The target is FlgB, a rod protein of the flagellar basal body in Alphaproteobacteria. The binding site is a largely helical surface that mixes hydrophobic patches with charged and polar side chains.

Target sequence: MSSFSSIVALKALDGLTSRSVVTAENIANAGTANYRPRRVSFEQALATAAGQGARAVAAVEPSIEASNDLQVRLDLEMSTASSTQLRYAALIEVLNRQAQLRALSIKGSL

Starting minibinder, 86 residues: MSRFDELVERLIVAIIRLDEESERARERIASEGPAASPSKIAELDELEREGARVLLAYLSGEDEDEERVEDAIAKLEELRERVKAL

Modelled complex:
């Protein structure tokens, strides 16, 4: 049984996964003429939905759009990749801790 | 919903809002053109690492400590303000 906080975290992981894929594609095309990097957007929608409830959270989908940037900037893509990895790992650890605390609470009631 | 569960939800939202602010910062740096200051990117990356250290400190606790979660939330909110200022 998932808590509401776990539902929000799992949805954030979906958005971060999408961003990781798109960022890798941007990096792979850094030398490609006329390639415009794409950006993933989900955080604002998810934060708003978290204030509205589980059905709103479930409806959030990442949006992927070409940026206004005329070319890939590797420094920005690398920063995005690093941030995405850190956030993904952090949310995984929050989920793992919630699962551990739930397991201990069940056992402690015996 | 328990007080602790509510705090964990707020912690997750704080993480998400910091992530949103970091993306906004990258958009600002990008709009300043290709000569955008490398120091701003380095400072953003350091603030992101500091956020990770805040979360690691929270995760190192072994019990449901509401004060620890509240402290992590406050530190992440402070980091968000610093990212806004980049």
């Amino acid at each position: 049984m998932s808590s509401f906080s776990s539902i929000v975290a799992l949805k954030a992981l979906d958005g971060l996964t999408s961003r990781s894929v798109v960022t890798a594609e941007n990096i792979a095309n850094a030398g490609t003429a006329n390639y415009r990097p794409r950006r993933v957007s989900f955080e604002q929608a998810l934060a708003t939905a978290a204030g509205q409830g589980a059905r709103a959270v479930a409806a959030v989908e990442p949006s992927i759009e070409a940026s206004n940037d005329l070319q890939v900037r590797l420094d920005l893509e690398m920063s995005t990749a690093s941030s995405t990895q850190l956030r993904y790992a952090a949310l995984i650890e929050v989920l793992n801790r919630q699962a551990q605390l739930r397991a201990l609470s069940i056992k402690g009631s015996l | 919903m328990s007080r602790f569960d509510e705090l964990v939800e707020r912690l997750i939202v704080a993480i998400i809002r910091l992530d949103e602010e970091s993306e906004r910062a990258r958009e600002r740096i990008a709009s300043e053109g290709p000569a955008a200051s490398p120091s701003k990117i380095a400072e953003l990356d350091e603030l992101e690492r500091e956020g990770a250290r805040v979360l690691l400190a929270y995760l190192s606790g072994e019990d449901e400590d509401e004060e620890r979660v509240e402290d992590a939330i406050a530190k992440l909110e402070e980091l968000r303000e610093r990212v806004k200022a980049l």

All structures and outcomes described here are computed, and none has been confirmed by experiment. Each variant is made from the baseline, the best design so far, and compared with it. Residues belong to the binder unless identified as the target's.

## Variant 1: position 41

The first mutation is I to R at position 41, where helix 2 rests against target D75 and L76. It is predicted to be severely damaging. No reliable binding pose emerges, possibly because a long, charged side chain fits poorly beside the target leucine.

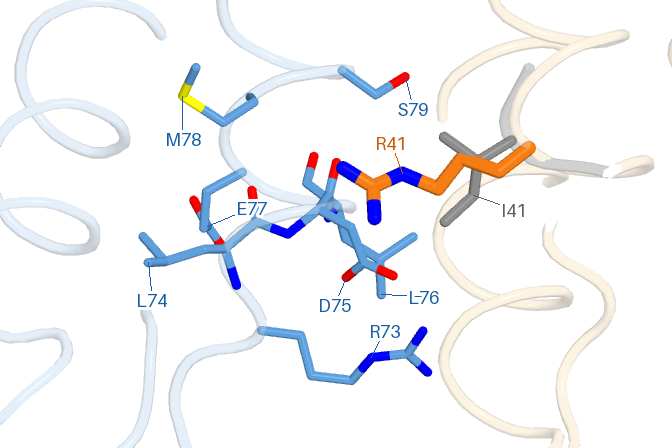
I to R at position 41, overlaid on the baseline pose, with the old side chain gray, the new one orange and target residues, including D75 and L76, blue. Here and below, any dashes link polar atoms that lie close in one sampled model; some don't hold up in repeat predictions, and the text doesn't count them.

## Variant 2: position 30

A to R at position 30 replaces a helix 1 residue that only grazes target D69, R73 and L76. The predicted effect is positive, and this becomes the baseline. Arginine lies against target L76 and forms salt bridges with target D69 and E77, which probably outweigh repulsion from nearby target R39.

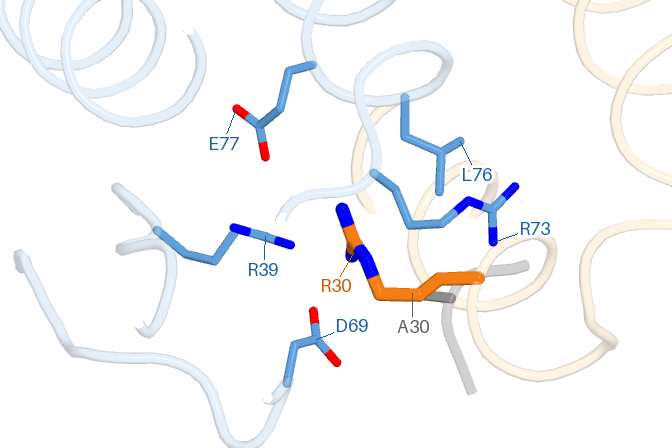
A to R at position 30, with target R39, D69, L76 and E77.

## Variant 3: position 15

I to F at position 15 alters a helix 1 contact with target L91. The mutation is expected to enhance affinity and is kept. The larger ring reaches target R87 as well as L91, while binder D19 and E23 gain salt bridges to that arginine. Both changes may contribute.

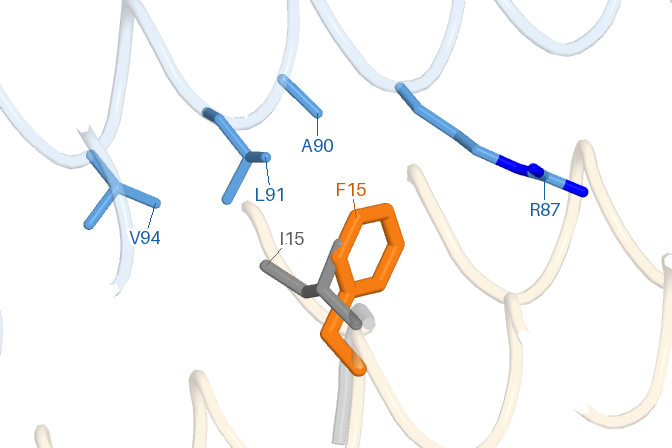
I to F at position 15, with target R87 and L91.

## Variant 4: positions 30 and 41

R to A at position 30 accompanies I to A at position 41. Both original residues touch target L76; R30 also pairs with target D69, and I41 contacts target D75. The variant scores far below the baseline and has no dependable pose. Stripping both side chains probably removes an anchor, though their shares cannot be separated.

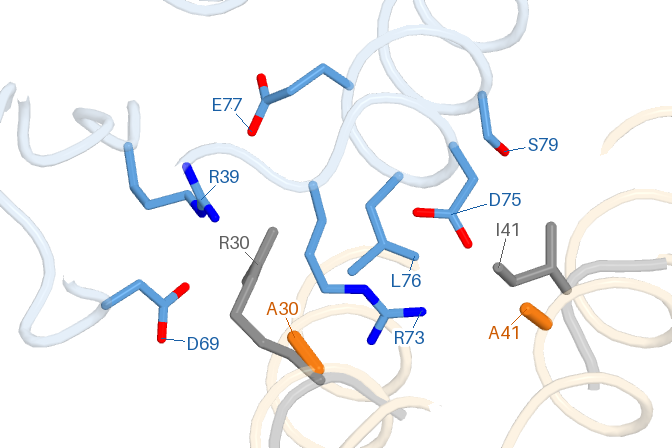
Alanine substitutions at positions 30 and 41, with target D69, D75 and L76.

## Variant 5: position 33

G to D at position 33 changes a loop residue in marginal contact with target R73. A much weaker binder is expected. Aspartate finds no stable partner, and R26 loses contact with target L76. The contacts do not readily explain so large an effect; the loop may need glycine's flexibility.

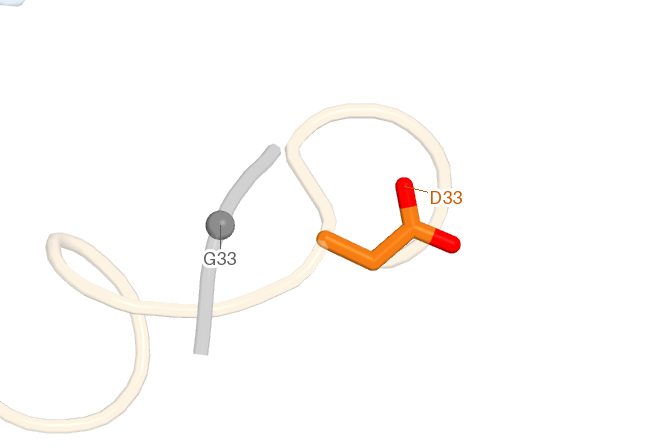
G to D at position 33, with no target residue close enough to show.

## Variant 6: position 16

I to A at position 16 shortens a helix 1 side chain lying against target E43 and L46. The predicted effect is strongly negative. The binder cannot be placed with confidence, suggesting that hydrophobic bulk here helps to seat the helix.

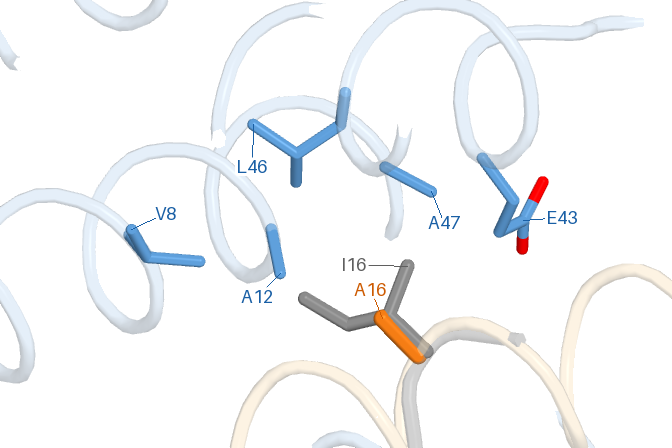
I to A at position 16, overlaid on the baseline pose, with target E43 and L46.

## Variant 7: positions 9 and 19

E to M at position 9 is combined with D to S at position 19, both in helix 1. E9 touches target F4, while D19 pairs with target R87 but sits near the like-charged target E43. The combination is predicted to be advantageous and is carried forward.

M9 contacts target F4 and S5, S19 hydrogen bonds to target R87, and D5 gains hydrogen bonds to the target's N-terminal segment. Better hydrophobic packing and relief of charge repulsion are both plausible, but neither mutation is tested alone.

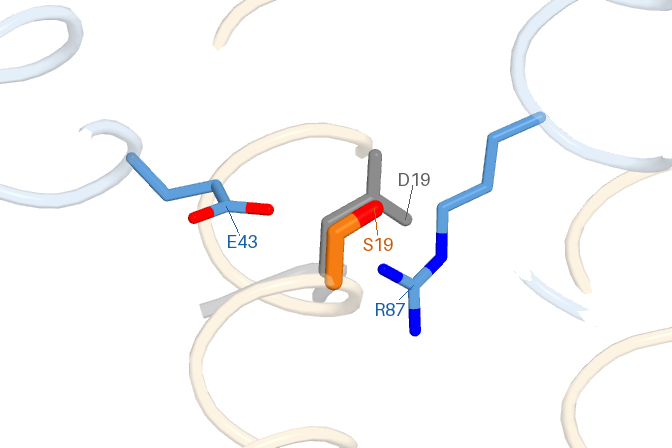
D to S at position 19, with target E43 and R87.

## Variant 8: position 5

D to F at position 5 replaces a helix 1 residue that hydrogen bonds to target S3 and S5 and the backbone of target F4 and S5. It is expected to reduce affinity. Phenylalanine merely brushes target Q98 and cannot make those bonds, which likely accounts for the loss.

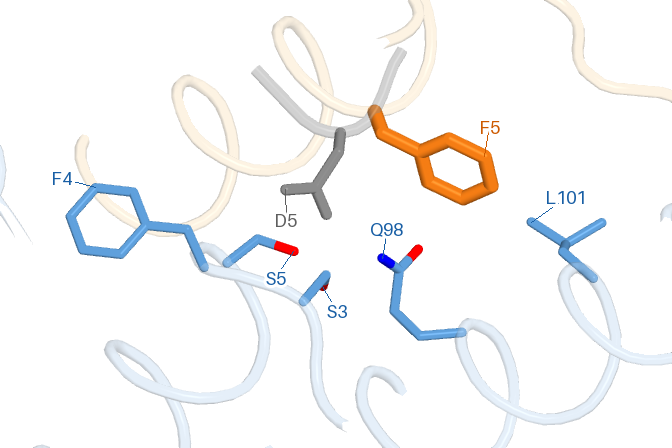
D to F at position 5, with target S3, F4, S5 and Q98.

## Variant 9: position 17

R to A at position 17 trims a helix 1 residue touching target A47. The mutation is predicted to be tolerated but, without a gain, is not kept. Alanine makes no lasting contact, so the original one appears dispensable.

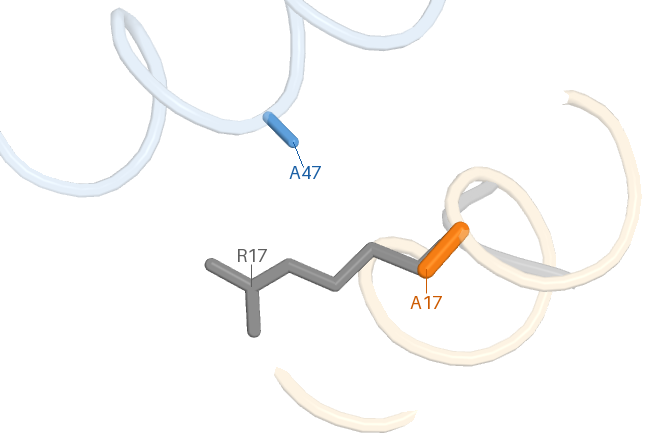
R to A at position 17, with target A47.

## Variant 10: position 15

F to L at position 15 removes the ring lying against target R87 and L91. This variant scores below the baseline. Leucine retains only target L91, and S19 and E23 lose their bonds to target R87. The ring may help hold that arginine near its polar partners, which would also explain its advantage over isoleucine.

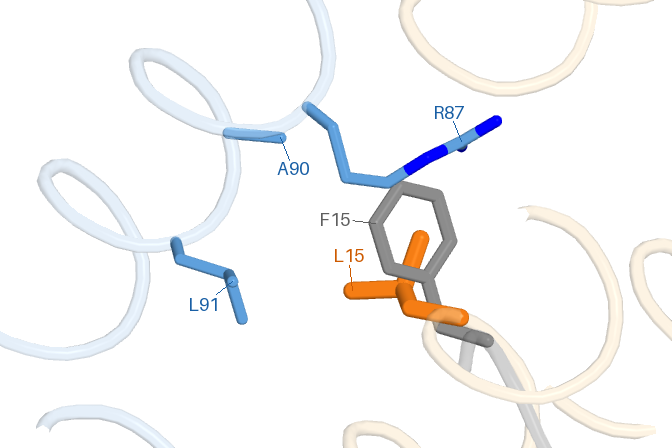
F to L at position 15, with target R87 and L91.

## Variant 11: position 49

R to N at position 49 affects a helix 2 residue that scarcely reaches target L86. The predicted effect is neutral, and the baseline stands. Asparagine makes the same faint contact, consistent with a peripheral position.

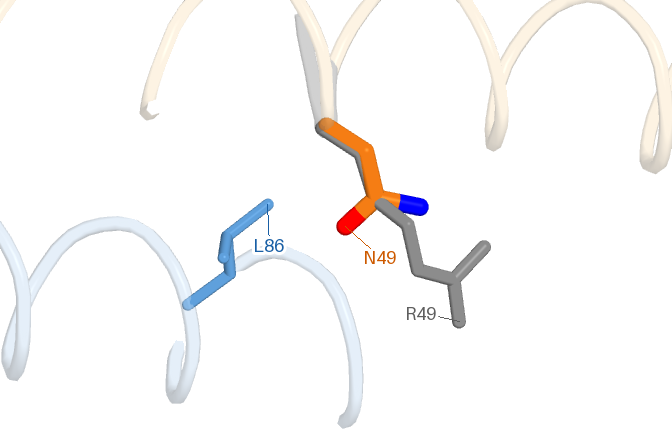
R to N at position 49, with target L86.

## Variant 12: positions 41 and 48

I to T at position 41 comes with E to Q at position 48, both in helix 2. I41 contacts target D75 and L76, while E48 hydrogen bonds to target S83 and forms a salt bridge with target R87. The variant scores level with the baseline and is not adopted.

Threonine lightly touches target L76 and S79, and glutamine hydrogen bonds to target R87. Neither isoleucine's full packing nor the glutamate's charge seems essential, although the two effects could offset each other.

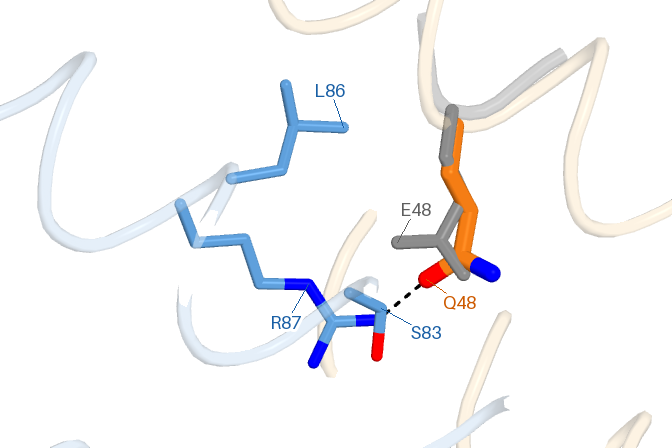
E to Q at position 48, with target S83 and R87.

## Variant 13: position 24

R to M at position 24 changes a helix 1 residue that skims target Q44. Predicted affinity is essentially unchanged, so arginine stays. Methionine has no persistent contact, suggesting that this position contributes little.

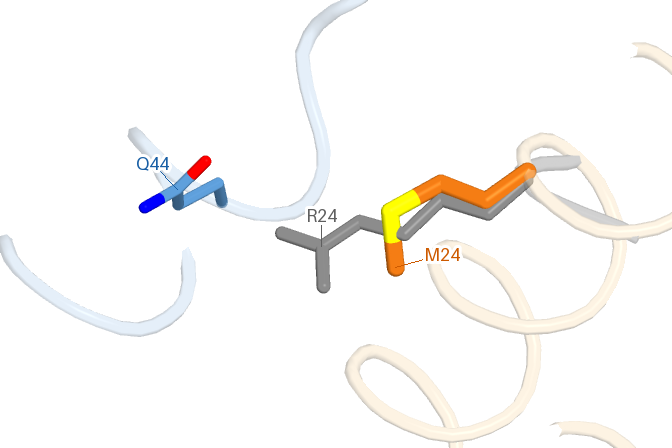
R to M at position 24, with target Q44.

## Variant 14: positions 13 and 30

V to K at position 13 is paired with R to M at position 30. V13, in helix 1, touches target A47, and R30 engages target D69 and L76. The pair is predicted to be highly damaging.

Lysine contacts target A50, while methionine lies against target D69, R73 and L76 without a salt bridge. D5 also loses hydrogen bonds to the target's N-terminal segment. Weakened polar contacts at both ends of the helix may be responsible, but neither mutation can be singled out.

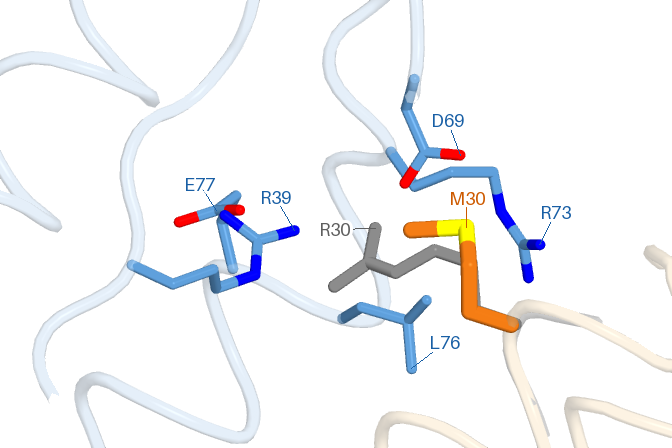
R to M at position 30, with target D69, R73 and L76.

## Variant 15: position 49

R to Q at position 49 again alters the slight contact with target L86. The variant scores about the same as the baseline, which remains in place. Glutamine is equally marginal, and S19 loses its hydrogen bond to target R87 at no evident cost.

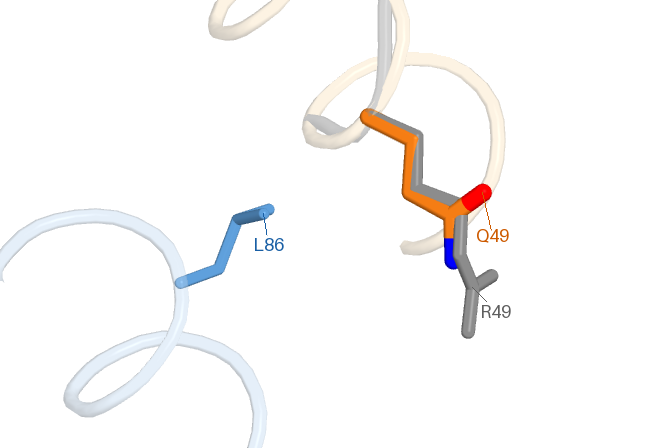
R to Q at position 49, with target L86.

## Variant 16: position 23

E to N at position 23 replaces a helix 1 residue forming salt bridges with target R19 and R87. The mutation is predicted to be tolerated, with no benefit, and is not retained. Asparagine hydrogen bonds to target E43 and R87, which may compensate for the lost charge pairs.

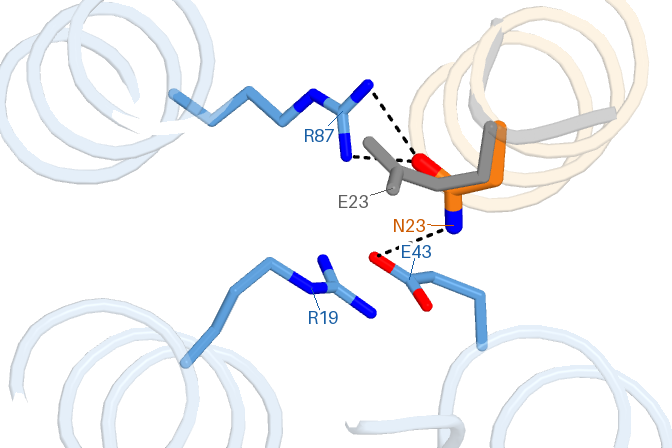
E to N at position 23, with target R19, E43 and R87.

## Variant 17: position 17

R to E at position 17 reverses the charge beside target A47. A binder of similar strength is expected, leaving the baseline unchanged. Glutamate keeps the contact, and charge probably matters little next to an uncharged alanine.

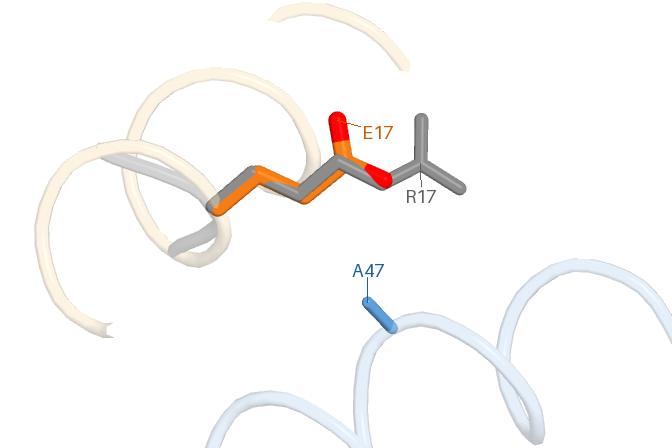
R to E at position 17, with target A47.

## Variant 18: positions 1 and 12

M to V at position 1 accompanies I to V at position 12. The terminal M1 touches target F4, and I12, in helix 1, contacts target S5, A9 and V94. The predicted effect is negligible, and neither mutation is kept. V1 hardly reaches target F4 and V12 retains only target A9, so some packing here appears expendable.

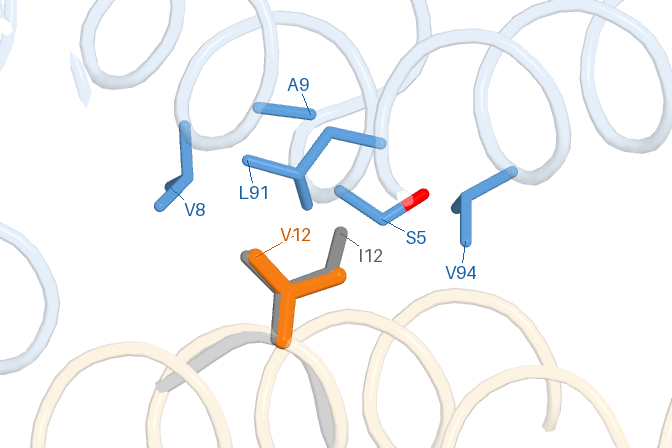
I to V at position 12, with target S5, A9 and V94.

## Final design

The best design is variant 7, which scores far above the start and has a confidently predicted interface. It carries E to M at position 9, I to F at position 15, D to S at position 19 and A to R at position 30.

Final sequence: MSRFDELVMRLIVAFIRLSEESERARERIRSEGPAASPSKIAELDELEREGARVLLAYLSGEDEDEERVEDAIAKLEELRERVKAL

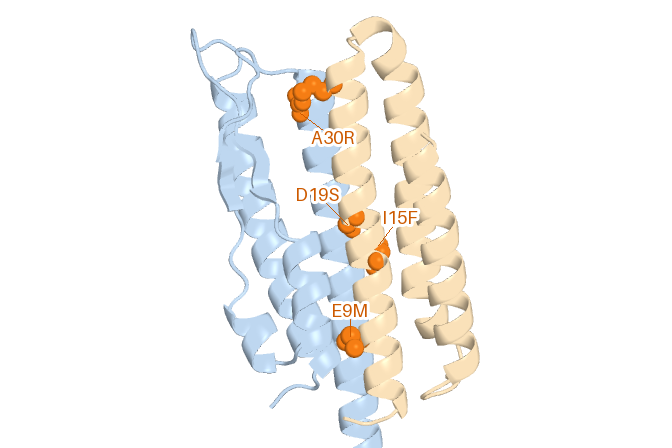
The final complex, with the target pale blue, the binder pale orange and side chains that differ from the start as orange spheres.

## What the target favors

The predictions favor an interface carried mainly by helix 1. Its center calls for an aromatic ring at position 15 against target R87 and L91, and hydrophobic bulk at position 16 against target L46. Its ends favor polar anchors: a hydrogen bond acceptor such as aspartate at position 5, and arginine at position 30 near target D69. Methionine at position 9 and a small, neutral serine at position 19 are favored as a pair.

Neutral hydrogen bonding residues appear acceptable at positions 23 and 48, while positions 17, 24 and 49 accept every replacement tried. The predictions argue against arginine at position 41, aspartate in place of G33, phenylalanine at position 5, aliphatic replacements for F15 and alanine at position 16. They also disfavor giving up R30 together with either alanine at position 41 or lysine at position 13.